# Side chains at the interface of a minibinder and an ArsR-type protein

A tryptophan, next in sequence to a phenylalanine, sat among the helices of the binding site on the target, a bacterial HTH arsR-type domain-containing protein. Variants of a 94-residue helical minibinder were compared against this site. All structures and outcomes here were predicted by a structural model and remain plausible but unmeasured.

Target sequence: MAYAKALAALADPTRRSVFERLKAGPATVGEIAQGLPVSRPAVSQHLKALKDADLVRDEPRGTARLYRIHAPGLVELRQWLDGFWDDALERFKNYAEGEGDERPK

Starting binder: SPFPGDTIAELIRRRVEAFERFQRLDRRLRRSGGRGAPEILAEMRAALREAKDALRATPERSPELRAMWDSLPGVDISVDDLFAIQMLIVSIDQ

A model of the two together, with the target as the first chain:
């Protein structure tokens, strides 16, 4: 269900770097922008997209907002990736076994 | 002979073996409770890089495999981005 939104949100390399910054702990827009070659408005837009995908949460902290990773939002994406690779691996193995006994001339 | 040049099947086996190594390392990481995580993550990254390189080489040599990859559901993103997402997810659990 939510895997598609999370996948789409993390498909942007810059947005991934914004999300990855939060691994070090909760942060404000300003703190994230300090560590990345990304403007404050762009960071804010990326965080909105991540929040819309249920990957981050935010809460007030004084006059700013503190963002943090919402790990439960990754559960369906992780499950989907596990299934995706299991399916791809099975198909690769079947192809290799069907082709591995014959060599091209 | 594996030295003069790999058959298509041998290239696919390299990809499969690399990803199976990634899966074993992922299980080891989960069992470790985070102990040794930087070293395990480095090995996982290397295994995924090997799988990615083999995947890129193999589709060019096998139209059937390229068609299979292109037909997998739900992926409209680059291989680089897909593997980066995979590494990001495994690293967050630590």
């Amino acid at each position: 269900m939510a895997y598609a939104k999370a996948l789409a949100a993390l498909a942007d390399p810059t947005r991934r770097s914004v999300f990855e910054r939060l691994k070090a702990g909760p942060a404000t827009v300003g703190e994230i922008a300090q560590g990345l070659p990304v403007s404050r408005p762009a960071v804010s837009q990326h965080l909105k997209a991540l929040k819309d995908a249920d990957l981050v949460r935010d809460e007030p902290r004084g006059t700013a907002r503190l963002y943090r990773i919402h790990a439960p939002g990754l559960v369906e994406l992780r499950q989907w990736l596990d299934g995706f690779w299991d399916d791809a691996l099975e198909r690769f193995k079947n192809y290799a076994e069907g082709e591995g006994d014959e060599r091209p001339k | 002979s594996p030295f003069p040049g790999d058959t298509i099947a041998e290239l696919i086996r390299r990809r499969v073996e690399a990803f199976e190594r990634f899966q074993r390392l992922d299980r080891r990481l989960r069992r470790s409770g985070g102990r040794g995580a930087p070293e395990i993550l480095a090995e996982m990254r290397a295994a995924l890089r090997e799988a990615k390189d083999a995947l890129r080489a193999t589709p060019e040599r096998s139209p059937e495999l390229r068609a299979m990859w292109d037909s997998l559901p739900g992926v409209d993103i680059s291989v680089d981005d897909l593997f980066a997402i995979q590494m990001l997810i495994v690293s967050i659990d630590q």

Every substitution was made in the binder, and each variant was built on and compared with the best design so far.

## Around target Phe92 and Tyr95

The predicted effect of proline 59 to leucine, in helix 2, was much stronger binding. Proline had made no steady target contact, whereas leucine lay against target Phe92, as binder Leu55 now did too. Better nonpolar cover for that ring may have outweighed the contacts lost along helix 1. Leu59 was carried forward.

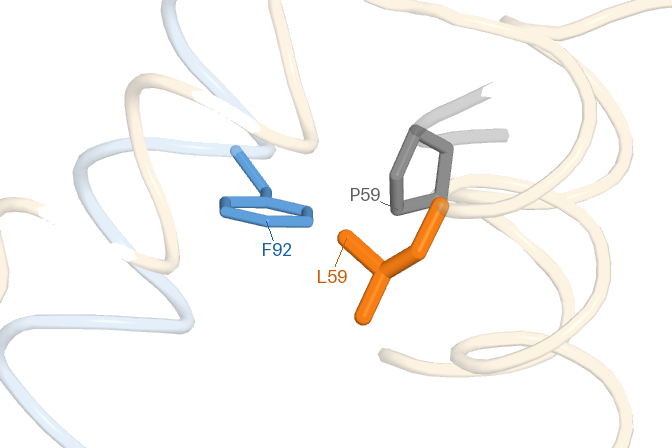
Proline 59 to leucine beside target Phe92, with the old side chain gray, the new one orange and target residues blue. The close-ups each come from a single predicted structure, whose polar contacts are dashed; some don't hold up in repeat predictions, and the text doesn't count them.

Predicted binding for the variant with glutamate 64 to valine and leucine 65 to tryptophan, in helix 3, was lower than for the best design so far. Both positions lost target Tyr95, and although Trp65 kept target Phe92, binder Leu59 came away from it. Crowding was possible, but neither substitution was tested alone.

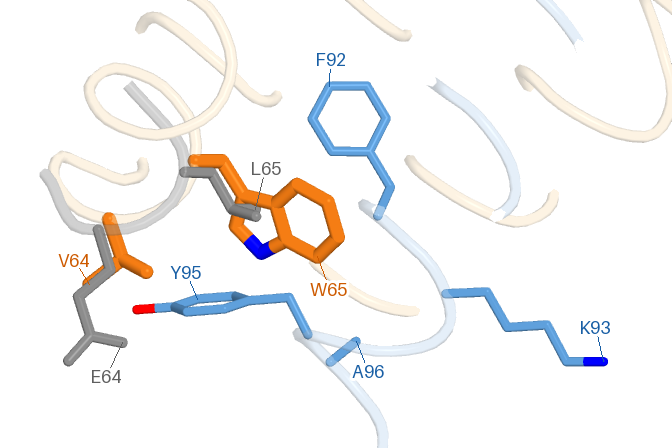
Glutamate 64 to valine and leucine 65 to tryptophan near target Phe92 and Tyr95.

Given isoleucine 12 to valine and valine 16 to phenylalanine, in helix 1, modelled binding stayed about level. Position 12 kept target Phe92 and added Ala96, while the larger ring at 16 still met only target Leu89. The pair was set aside.

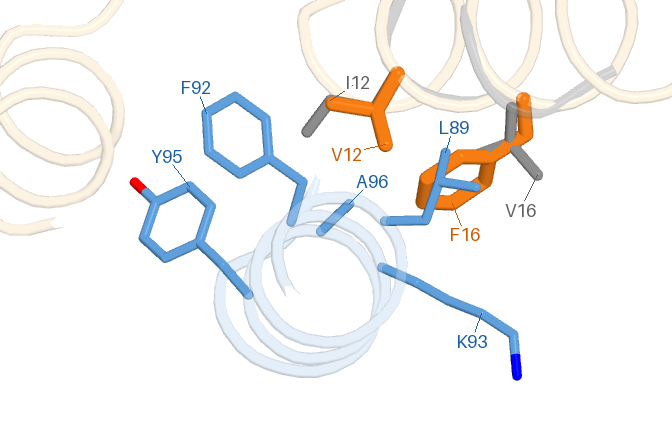
Isoleucine 12 to valine and valine 16 to phenylalanine near target Leu89, Phe92 and Ala96.

The expected effect of leucine 65 to glutamine was neither stronger nor weaker binding. Glutamine rested against target Phe92 and Tyr95 as leucine had, suggesting that a polar side chain of similar size could serve. Binder Leu59 lost target Phe92 here too, so that loss alone did not dictate an outcome.

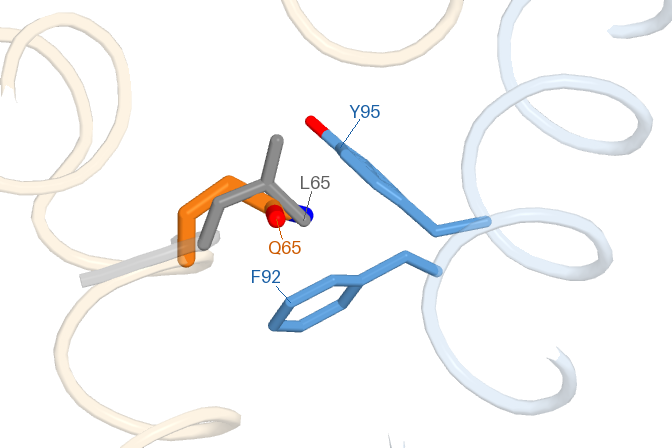
Leucine 65 to glutamine beside target Phe92 and Tyr95.

## Along binder helices 3 and 4

Computed binding for serine 91 to valine with aspartate 93 to leucine, at the end of helix 4, was higher than for the best design so far. Position 91 exchanged a hydrogen bond to target Lys23 for packing against it. Aspartate had lacked a steady partner, while Leu93 reached target Leu74, Val75 and Arg78, a largely nonpolar patch that plausibly suited it. Both substitutions were kept, their separate shares unknown.

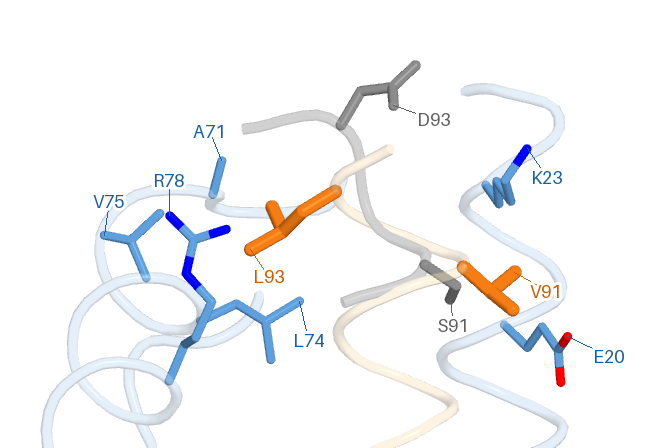
Serine 91 to valine and aspartate 93 to leucine near target Lys23, Leu74, Val75 and Arg78.

With leucine 65 to glycine and tryptophan 69 to valine, predicted binding dropped sharply. Gly65 lost target Tyr95 and only grazed Phe92. Trp69 had spanned target Phe84, Trp85 and Phe92, and valine held none of them. Together the smaller residues probably left a hollow over these rings, and glycine may also have loosened helix 3.

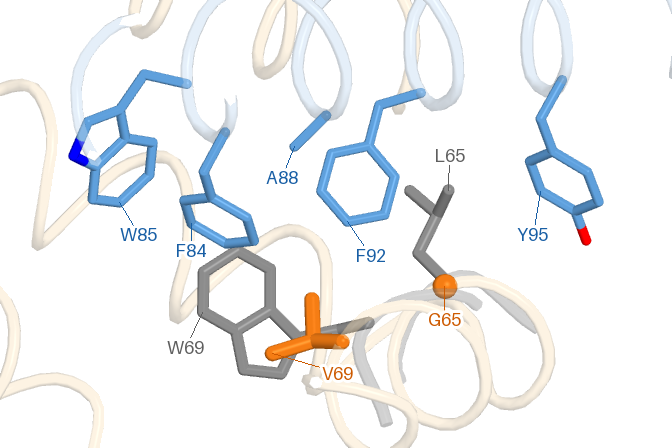
Leucine 65 to glycine and tryptophan 69 to valine facing target Phe84, Trp85, Phe92 and Tyr95.

Serine 62 to aspartate, in a loop, together with glutamate 64 to tryptophan had little expected effect on binding. Asp62 formed a hydrogen bond to target Tyr95, which serine had only brushed, and Trp64 preserved glutamate's contact with that ring. Binder Met68 lost it, however, so the contacts may simply have traded places.

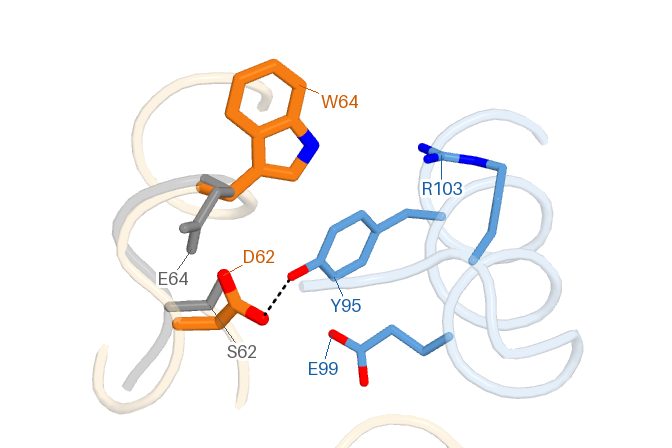
Serine 62 to aspartate and glutamate 64 to tryptophan near target Tyr95, Glu99 and Arg103.

Modelled binding for alanine 84 to valine with isoleucine 89 to tyrosine, in helix 4, was far lower than for the best design so far. Position 84 still touched target Arg16. Ile89 had fitted among target Leu74, Leu77 and Arg78, but tyrosine retained only Arg78, and binder Leu93 lost target Val75 and Arg78. Tyrosine was probably too bulky, although a cost from valine could not be excluded.

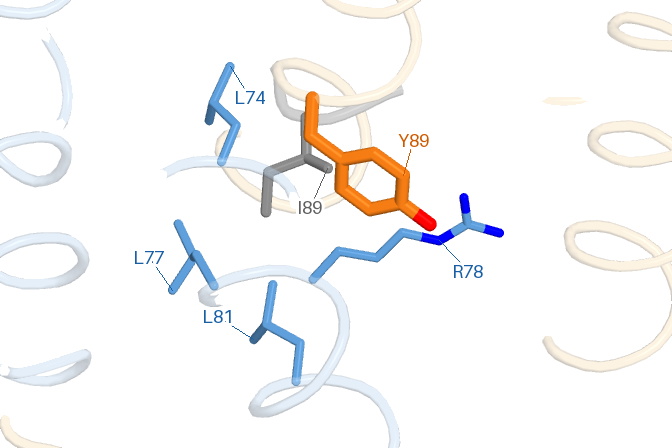
Isoleucine 89 to tyrosine among target Leu74, Leu77, Arg78 and Leu81.

## Near target Arg16, Lys23 and Tyr95

Given arginine 15 to methionine in helix 1 and isoleucine 85 to arginine in helix 4, computed binding fell. Met15 settled against target Leu89 and Phe92, where arginine had made only glancing contacts. Arg85 kept isoleucine's contact with target Leu10, added Leu7 and Ala11, and hydrogen-bonded to the Leu7 backbone. It also brought positive charge close to target Arg16, and repulsion may have outweighed the pair's gains.

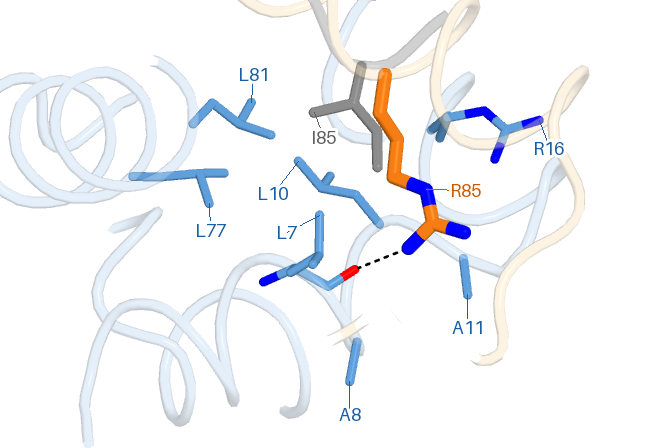
Isoleucine 85 to arginine near target Leu7, Leu10, Ala11 and Arg16.

Serine 62 to tyrosine was predicted to make binding neither stronger nor weaker. Like serine, the ring merely skimmed target Tyr95, and its new contacts with target Arg103 and Pro104 were equally faint.

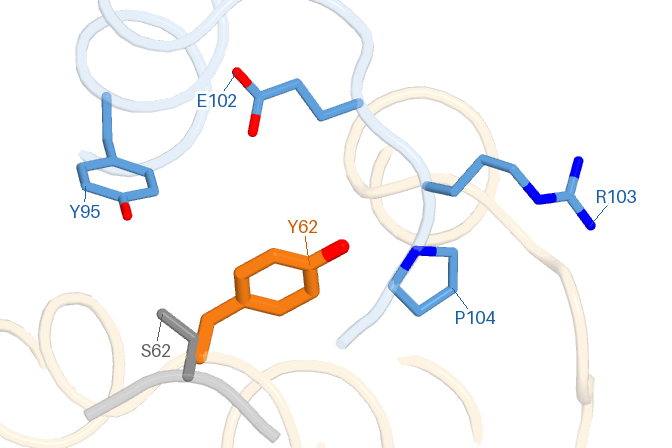
Serine 62 to tyrosine near target Tyr95, Arg103 and Pro104.

Expected binding for the valine 91 to isoleucine variant seemed level with the best design so far. Packing against target Lys23 gave way to a backbone hydrogen bond, and the extra carbon found no new partner.

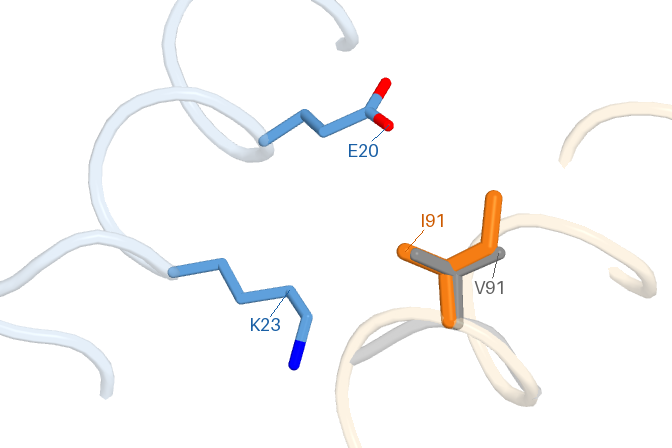
Valine 91 to isoleucine beside target Glu20 and Lys23.

With leucine 88 to glutamine, in helix 4, modelled binding held roughly steady. Leucine had touched target Leu10, Arg16, Phe19 and Glu20. Glutamine stayed against Arg16 and hydrogen-bonded to its backbone and to Glu20, perhaps compensating for the lost nonpolar contact.

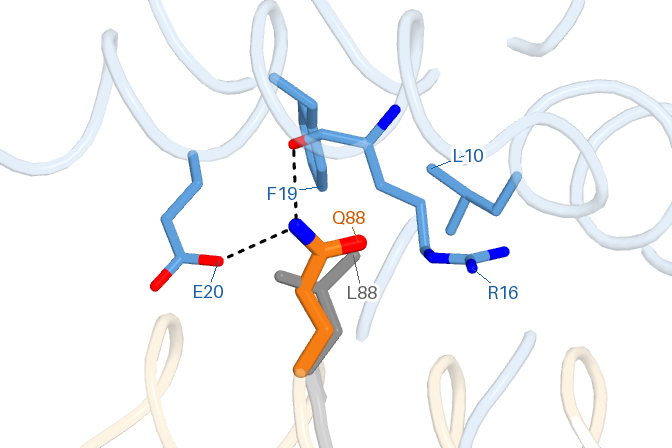
Leucine 88 to glutamine among target Leu10, Arg16, Phe19 and Glu20.

The computed effect of valine 91 to tryptophan on binding was negligible. The residue kept target Lys23, reached Glu20 and formed hydrogen bonds with both, while binder Leu88 lost target Leu10. Bonds near these charged residues may have been worth little in competition with water.

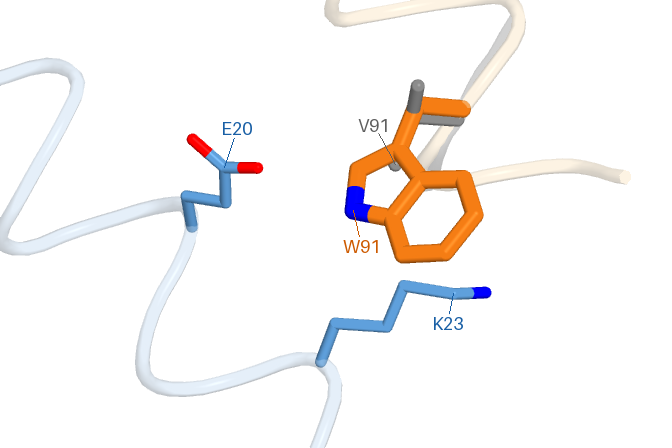
Valine 91 to tryptophan beside target Glu20 and Lys23.

Predicted binding for isoleucine 92 to valine, late in helix 4, roughly matched the best design so far. Valine gave up target Glu20 and Lys23 but retained Phe19, Ile69 and Leu74, suggesting that the nonpolar partners mattered more. None of these level variants was carried forward.

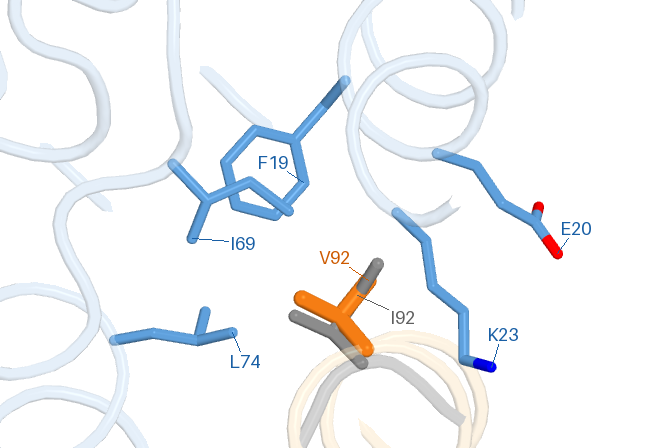
Isoleucine 92 to valine among target Phe19, Glu20, Lys23, Ile69 and Leu74.

## Binder helices 1 and 2 and the approach to helix 4

Given arginine 15 to leucine and arginine 30 to glycine, both in helix 1, expected binding rose. Leu15 replaced arginine's marginal contacts with packing against target Leu89 and Phe92, and Gly30 removed a positive charge near target Arg78. Better nonpolar fit, less repulsion or both could have been responsible. The pair was kept.

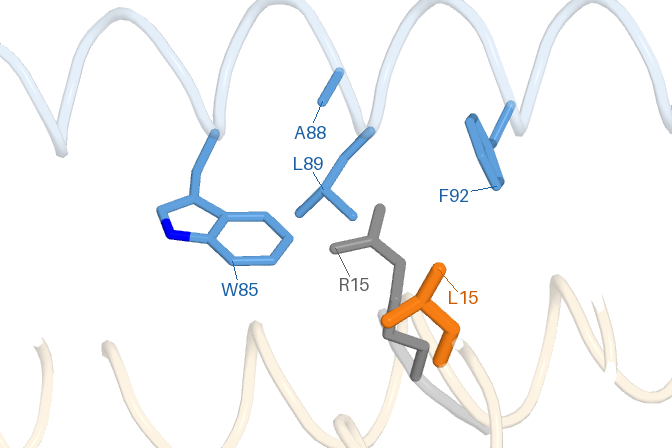
Arginine 15 to leucine near target Trp85, Ala88, Leu89 and Phe92.

The modelled effect of leucine 55 to glycine in helix 2, with isoleucine 77 to leucine in a loop, was weaker binding. Position 55 lost target Phe92. Position 77 kept target Leu7 and Ala11, although binder Asp81 slipped away from the latter. Glycine seemed the likelier cause, since it removed packing and tends to destabilize helices, but it was not isolated.

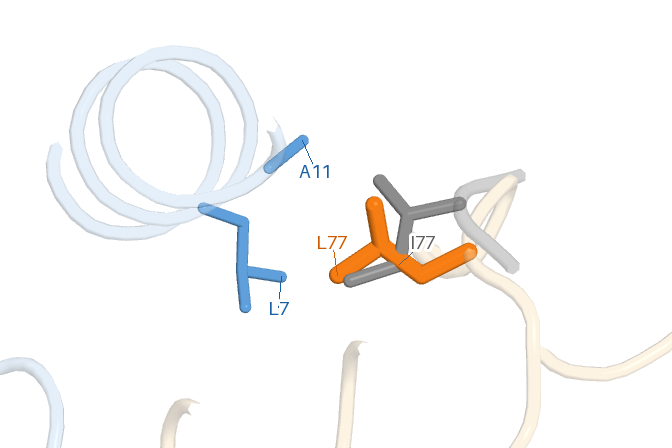
Isoleucine 77 to leucine beside target Leu7 and Ala11.

Computed binding for leucine 15 to phenylalanine with leucine 82 to lysine was about level with the best design so far. Phe15 added target Trp85 to Leu89 and Phe92, while position 82, in helix 4, lost that tryptophan and kept target Phe84. The changes may have offset each other, and neither was kept.

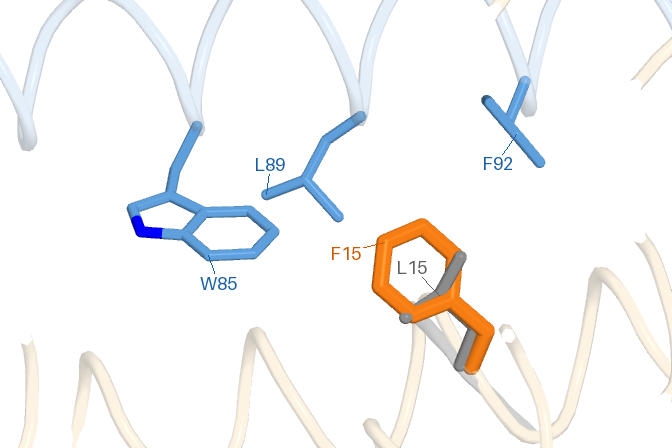
Leucine 15 to phenylalanine near target Trp85, Leu89 and Phe92.

## The whole interface

The best design overall combined proline 59 to leucine, serine 91 to valine, aspartate 93 to leucine, arginine 15 to leucine and arginine 30 to glycine. It ranked far above the start in predicted binding, and its interface was modelled with confidence.

Final binder: SPFPGDTIAELIRRLVEAFERFQRLDRRLGRSGGRGAPEILAEMRAALREAKDALRATLERSPELRAMWDSLPGVDISVDDLFAIQMLIVVILQ

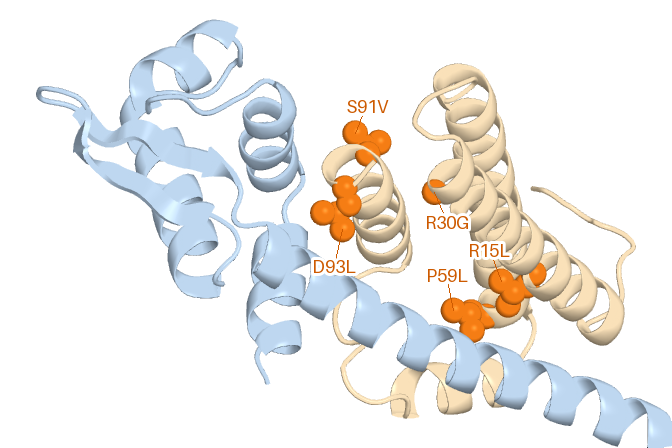
The final complex, with the target pale blue, the binder pale orange and side chains that differ from the start as orange spheres.

The predictions favored nonpolar cover over the target's aromatic residues. Binder leucines 15, 55, 59 and 65 surrounded target Phe92, with the clearest evidence for Leu59, and binder Trp69 bridged target Phe84, Trp85 and Phe92. On helix 4 they favored aliphatic side chains: Ile85 against target Leu10, and Ile89, Ile92 and Leu93 around target Leu74. Binder positions 62 and 91 accepted varied chemistry, 65 and 88 tolerated glutamine, and 92 tolerated valine.

The patterns to avoid all came from paired substitutions and were therefore less certain. The predictions disfavored shrinking binder positions 55, 65 and 69, placing large rings at 65 or 89, and putting positive charge near target Arg16 or Arg78.